The target is holo-[acyl-carrier-protein] synthase from bacteria.

Target sequence: MALNSGIDVISITRIRNAARSARFLERVFTRGELDYAYSKRDPHRHLAGRFAAKEACLKALRGSNQGAVSFKDIEVVKRDGGRPAITLGPTAKELLGTKKAHLSISYSGDIALAFVSIA

Starting nanobody sequence: DVQLVESGGGLVQAGGSLRLSCAASGFYFHIFDMYWGRQAPGKGREWVSGISWTGTETAYASSVKGRFTISRDNAKNTLYLQMNNLKPEDTALYYCAKPKRLDLDNLGGVKNAYWGQGTQVTVSS

A model of the two together, with the target as the first chain:
Amino acid sequence: MALNSGIDVISITRIRNAARSARFLERVFTRGELDYAYSKRDPHRHLAGRFAAKEACLKALRGSNQGAVSFKDIEVVKRDGGRPAITLGPTAKELLGTKKAHLSISYSGDIALAFVSIA
Amino acid sequence: DVQLVESGGGLVQAGGSLRLSCAASGFYFHIFDMYWGRQAPGKGREWVSGISWTGTETAYASSVKGRFTISRDNAKNTLYLQMNNLKPEDTALYYCAKPKRLDLDNLGGVKNAYWGQGTQVTVSS
């Protein structure tokens, strides 16, 4: 079976600037993601990680999302032990079938990086 | 620190209008639903109106619907209440409120909020 994966890198500063817009936040993030990020000392670092994760996930779903899967169909949640994981809405689940999305997020300086593997 | 500073109150004749403002600081204003409440002399605090964080949804107490309009300017961190056709029973100390938690479900009331000091509105006959 072919391995489907995606990677994304985003500037935390770029996300900080975009996050001044409630419209941007509302279009991109679920309320659960906002609740989580804004409970932390550096909310924009956490938003950037989630943005990168959503982008990586969209790429792993074969990149084409002209109306089929949106950012809000992909939710980054915390699992037991504090690890981030992906929960998918119905449209994205349908694309996945019986496979699962595996997520890893890393940070360095002003950069958030996310990798998603579908297997 | 959360700070909510209301202004724009005053004495007005019945049928008149006032516009209240609430200047907010010490938190990310643009991610919170916001509320107006009031307290008339000898009565408990009453919810008046709420507005969603994006400004796209609003709710009003039945006693003020059609006369009051809530709005917000997220660029200025300011909440507004336009009060038209004021009646003597609108006389109260008016407060803006910020919920302590992100509450996703209810513009029609707020529990556990930070409240401002209030601005007095007095409507004479």

All structures and effects on binding described here are computed, not measured.

## Variant 1: positions 54 and 102

The first variant changes T to R at position 54 and L to Y at position 102 of the binder, and predicted affinity decreases. In the starting design, T54 in CDR2 rests against target A22 and E26, and L102 in CDR3 against target L34 and D35. The variant cannot be placed reliably on the target. Its larger side chains may crowd these sites, but neither can be blamed individually. The starting design remains the template, the design on which the next variant is built.

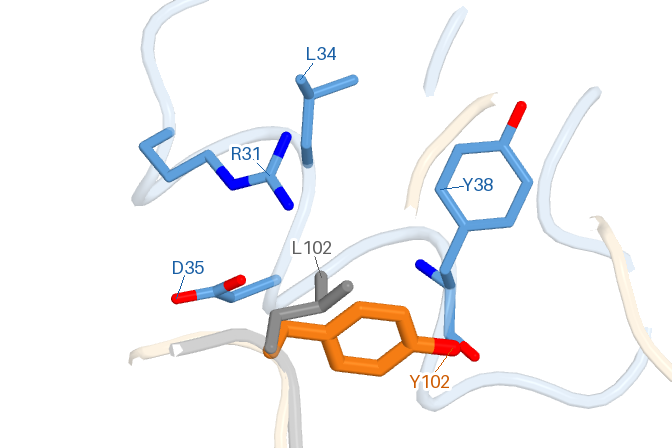
L to Y at position 102, overlaid on the earlier design's pose, with the old side chain gray, the new one orange, and target R31, L34, D35 and Y38 blue. These views use one predicted model apiece and draw its polar contacts as dashes; the text goes by what most predictions agree on, which may be fewer bonds.

## Variant 2: position 102

Substituting L to I at position 102 has a positive predicted effect. Isoleucine keeps the contacts with target L34 and D35 and also reaches target Y38. Since the two side chains are equal in size and both hydrophobic, the gain probably comes from shape: branching nearer the backbone may fit this helix better. This variant becomes the template.

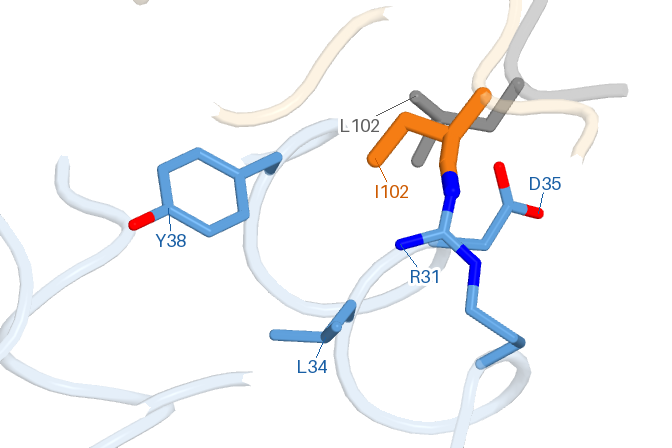
L to I at position 102, beside target R31, L34, D35 and Y38.

## Variant 3: position 31

With I to V at position 31, in CDR1, predicted affinity increases. Both residues lie against target Y38, so the contacts do not explain the difference. Valine, shorter by a methylene group, may sit more easily beside the aromatic ring. V31 is carried forward.

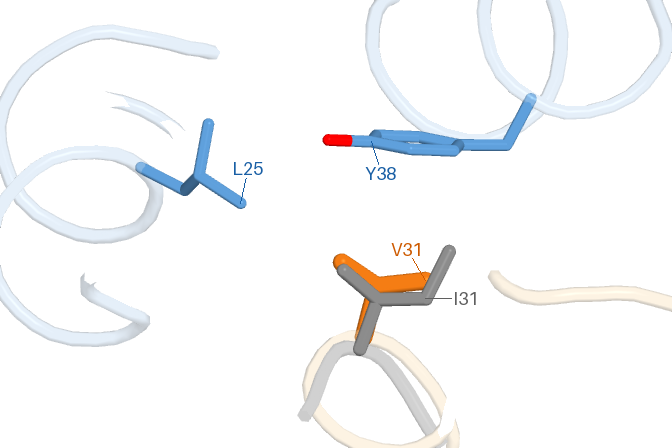
I to V at position 31, with target L25 and Y38.

## Variant 4: positions 28 and 102

Combining Y to H at position 28 with I to Q at position 102 has a strongly negative predicted effect. Binder Y28 contacts target Y38, P43 and H44, whereas histidine misses H44. In the current template, I102 lies against target R31, L34, D35 and Y38 and makes a backbone hydrogen bond to D35; glutamine retains only the R31 contact.

Elsewhere, binder R101 loses its salt bridge to target D35, binder W53 leaves target R31, and binder H30 trades target R20 for packing and a hydrogen bond with Y38. The interface appears to shift, and either substitution could be responsible. Neither is kept.

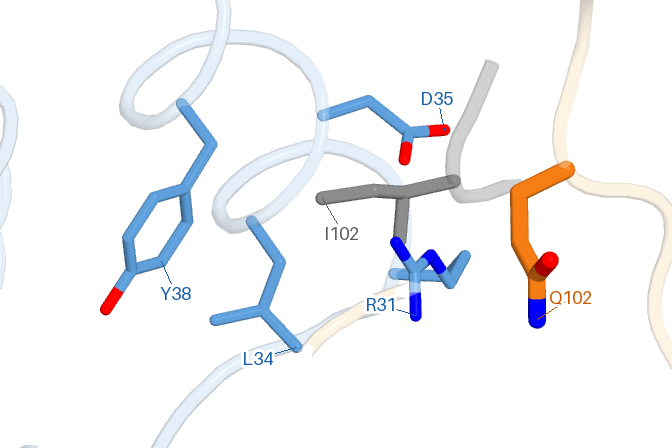
I to Q at position 102, near target R31, L34, D35 and Y38.

## Variant 5: position 33

Changing D to E at position 33 decreases predicted affinity sharply. Binder D33 only grazes target R31 in the template, and the variant yields no dependable model of the complex. Glutamate preserves the negative charge, which suggests that its extra length is poorly accommodated, although so light a contact hardly accounts for the loss. The template keeps D33.

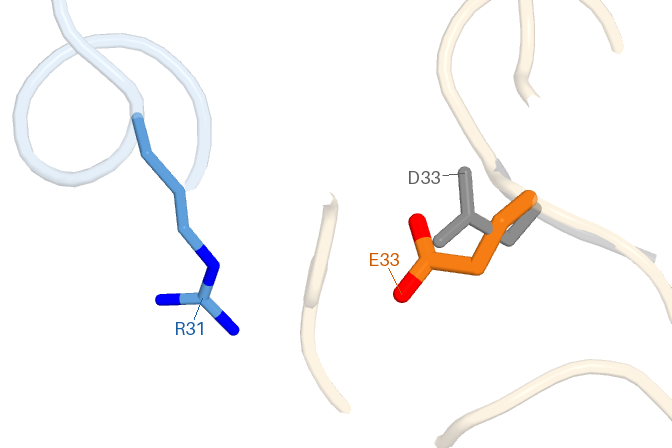
D to E at position 33, with target R31.

## Variant 6: position 28

For Y to M at position 28, the predicted effect is large and negative. Tyrosine sits among the rings of target Y38, P43 and H44, while with methionine the binder's placement becomes uncertain. A flexible chain plausibly cannot replace the broad, rigid face that tyrosine offers this patch. Y28 stays.

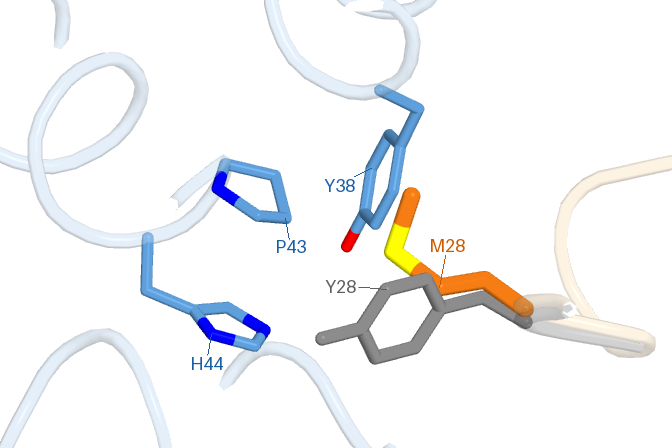
Y to M at position 28, superimposed on the earlier design's pose, with target Y38, P43 and H44.

## Variant 7: position 101

The substitution R to Y at position 101 brings a steep decrease in predicted affinity. Binder R101 forms a salt bridge with target D35, which neutral tyrosine cannot reproduce. Loss of this charge pair is a likely cause, though the variant's structure is too uncertain to show its contacts. The template is unchanged.

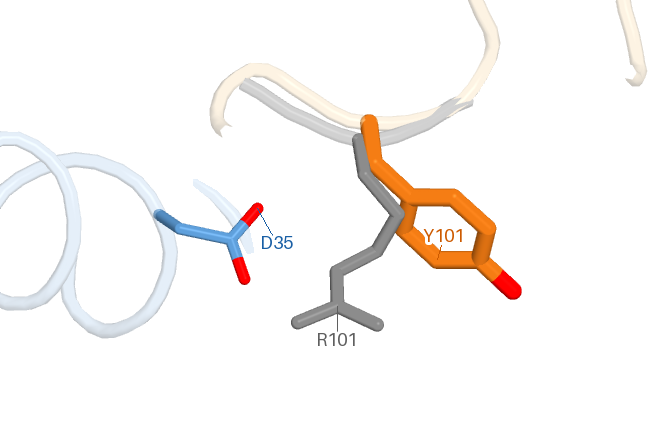
R to Y at position 101, with target D35.

## Variant 8: positions 33 and 54

This variant pairs D to N at position 33 with T to S at position 54, and the predicted effect is strongly negative. In the template, D33 lies at the edge of target R31 and T54 rests on target E26; the variant has no well-defined binding position. Asparagine removes a charge and serine a methyl group, but their contributions cannot be separated. Both substitutions are dropped.

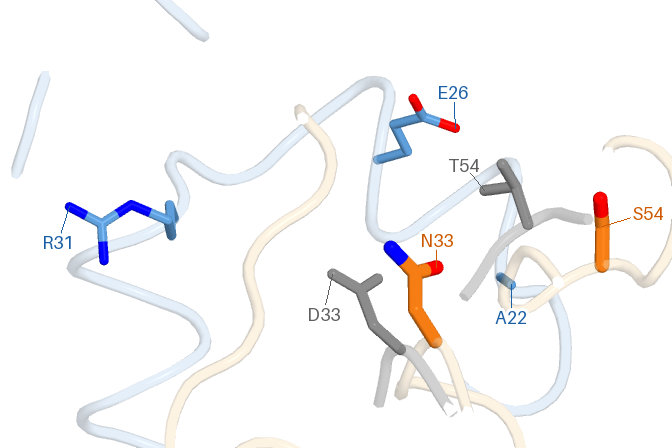
T to S at position 54 and D to N at position 33, with target A22, E26 and R31.

## Variant 9: positions 28 and 101

When Y to F at position 28 accompanies R to K at position 101, predicted affinity decreases greatly. The original residues engage target Y38, P43 and H44, and target D35, respectively, while the new contacts cannot be assigned with confidence. Phenylalanine keeps the ring without the hydroxyl, and lysine keeps the charge without the flat guanidinium group. At one position at least, preserving the chemical class is apparently insufficient. The template retains Y28 and R101.

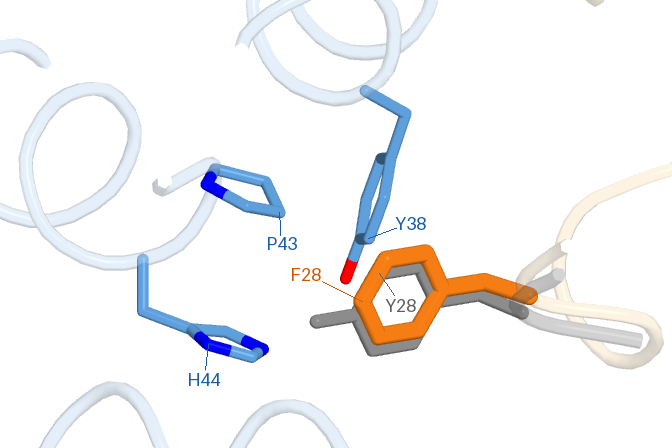
Y to F at position 28, with target Y38, P43 and H44.

## Variant 10: position 54

On its own, T to N at position 54 has a large negative predicted effect. Threonine contacts target E26, whereas the asparagine variant gives no trustworthy arrangement of the two proteins. Both residues are polar, so the compact, branched shape of threonine may be what matters. T54 is retained.

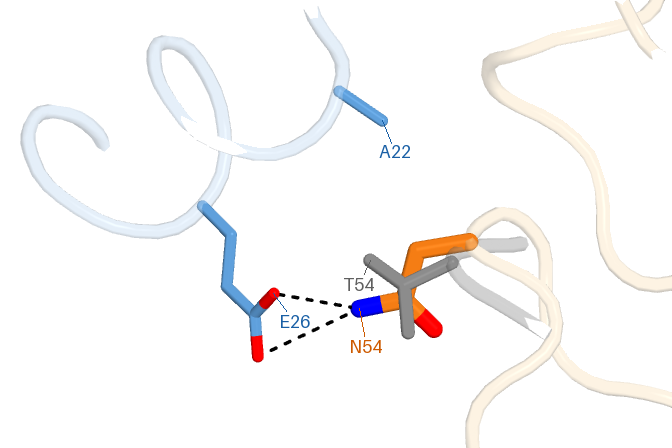
T to N at position 54, with target A22 and E26.

## Variant 11: positions 33 and 101

With D to Y at position 33 and R to G at position 101, predicted affinity decreases markedly. Where binder D33 brushes target R31, tyrosine finds no lasting partner. Glycine reduces the salt bridge with target D35 to a marginal contact, and neighbouring binder I102 loses its backbone hydrogen bond to the same residue. A looser hold on D35 plausibly contributes, although Y33 may share responsibility. Neither substitution is carried forward.

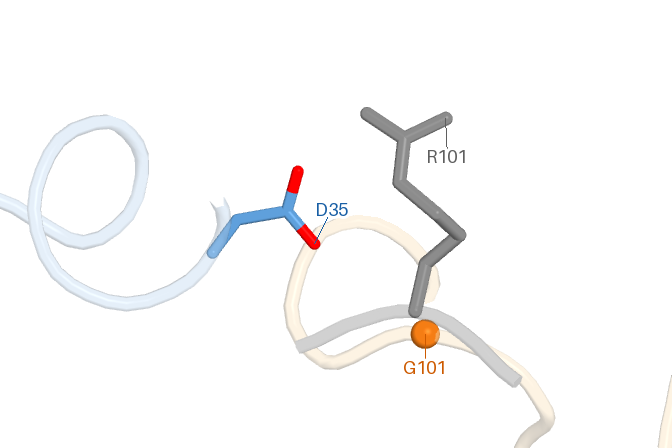
R to G at position 101, with target D35.

## Variant 12: position 30

Changing H to Y at position 30 has a strongly negative predicted effect. Binder H30 hydrogen bonds to the backbone of target A19 and leans on R20, while tyrosine meets target L25 instead. Binder W53 also loses contact with target R31, and binder T54 with target E26. The longer side chain may be unable to reproduce the hydrogen bond geometry, and may displace CDR2 as it settles elsewhere. The template keeps H30.

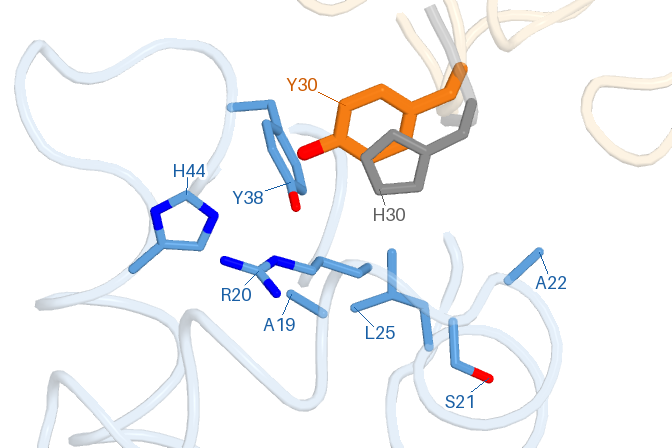
H to Y at position 30, with target residues including A19, R20, A22 and L25.

## Variant 13: positions 53 and 103

Together, W to F at position 53 and D to N at position 103 increase predicted affinity. Binder W53 spans target A22, L25, E26, R31 and L34, and phenylalanine keeps all of these except L25. Binder residue 103 only skims target R31 in either form.

This variant becomes the template, and in it binder D33 forms a salt bridge with target R31. A smaller ring, or the removal of a competing negative charge, might favor that pairing, but neither substitution is tested alone.

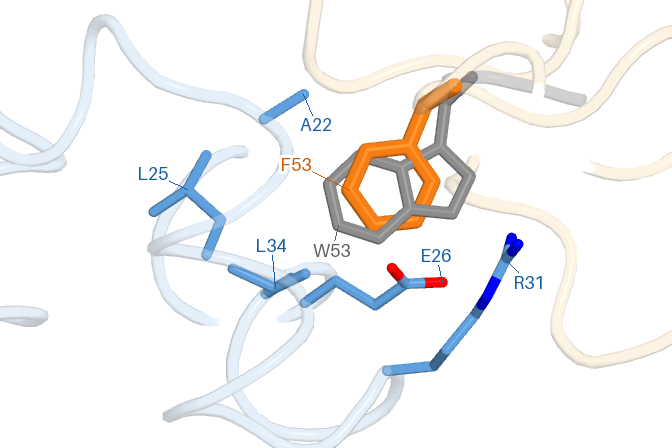
W to F at position 53, with target A22, L25, E26, R31 and L34.

## Variant 14: position 31

Reverting V to I at position 31 has a negative predicted effect. Either residue contacts target Y38, but with isoleucine, binder Y28 no longer touches target P43. The added bulk may nudge CDR1 out of position, in agreement with the preference for valine in variant 3. V31 remains.

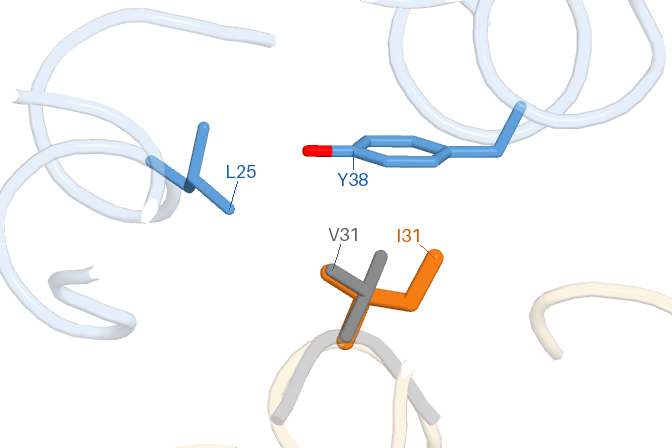
V to I at position 31, with target L25 and Y38.

## Variant 15: position 33

With D to G at position 33, predicted affinity decreases sharply. The salt bridge to target R31 disappears, glycine makes no stable contact in its place, and binder F53 also loses its contact with R31. The aspartate may therefore both pair with the arginine and hold it against the ring. The substitution is not kept.

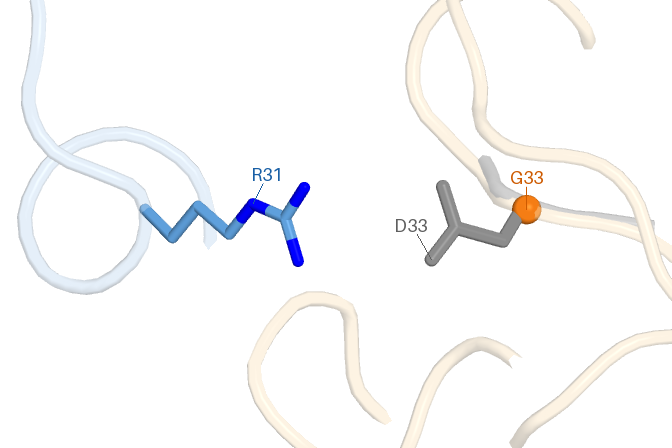
D to G at position 33, with target R31.

## The resulting design

The best design overall is variant 13, whose predicted affinity is far above that of the start. It carries I to V at position 31, W to F at position 53, L to I at position 102 and D to N at position 103, and its interface is modelled with confidence.

Final sequence: DVQLVESGGGLVQAGGSLRLSCAASGFYFHVFDMYWGRQAPGKGREWVSGISFTGTETAYASSVKGRFTISRDNAKNTLYLQMNNLKPEDTALYYCAKPKRINLDNLGGVKNAYWGQGTQVTVSS

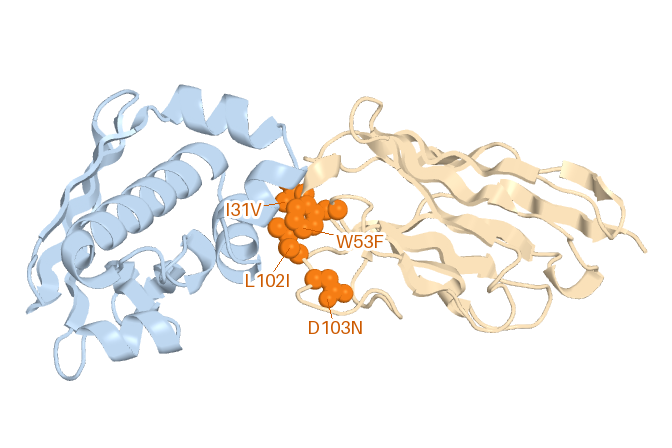
The whole final complex, with the target pale blue, the binder pale orange, and side chains that differ from the start as orange spheres.

On this largely helical surface, the predictions favor closely fitted packing supported by specific polar contacts. For packing, they favor tyrosine at binder position 28 against target Y38, P43 and H44, a small branched valine at 31 against Y38, and isoleucine at 102 against L34, D35 and Y38. In CDR2, they favor an aromatic ring at 53 over target A22, E26, R31 and L34 (phenylalanine, when accompanied by binder N103), and a compact threonine at 54 beside target A22 and E26.

The favored polar contacts are salt bridges from binder D33 to target R31 and from binder R101 to target D35, along with hydrogen bonds from binder H30 to the target A19 backbone and from the binder I102 backbone to target D35.

The predictions disfavor removing the charge at binder position 33 or 101, enlarging the side chain at 30, 31, 33 or 54, and replacing the ring at 28 with a flexible chain. Even glutamate for aspartate at 33 carries a large predicted cost, so side-chain length and shape appear to matter alongside charge.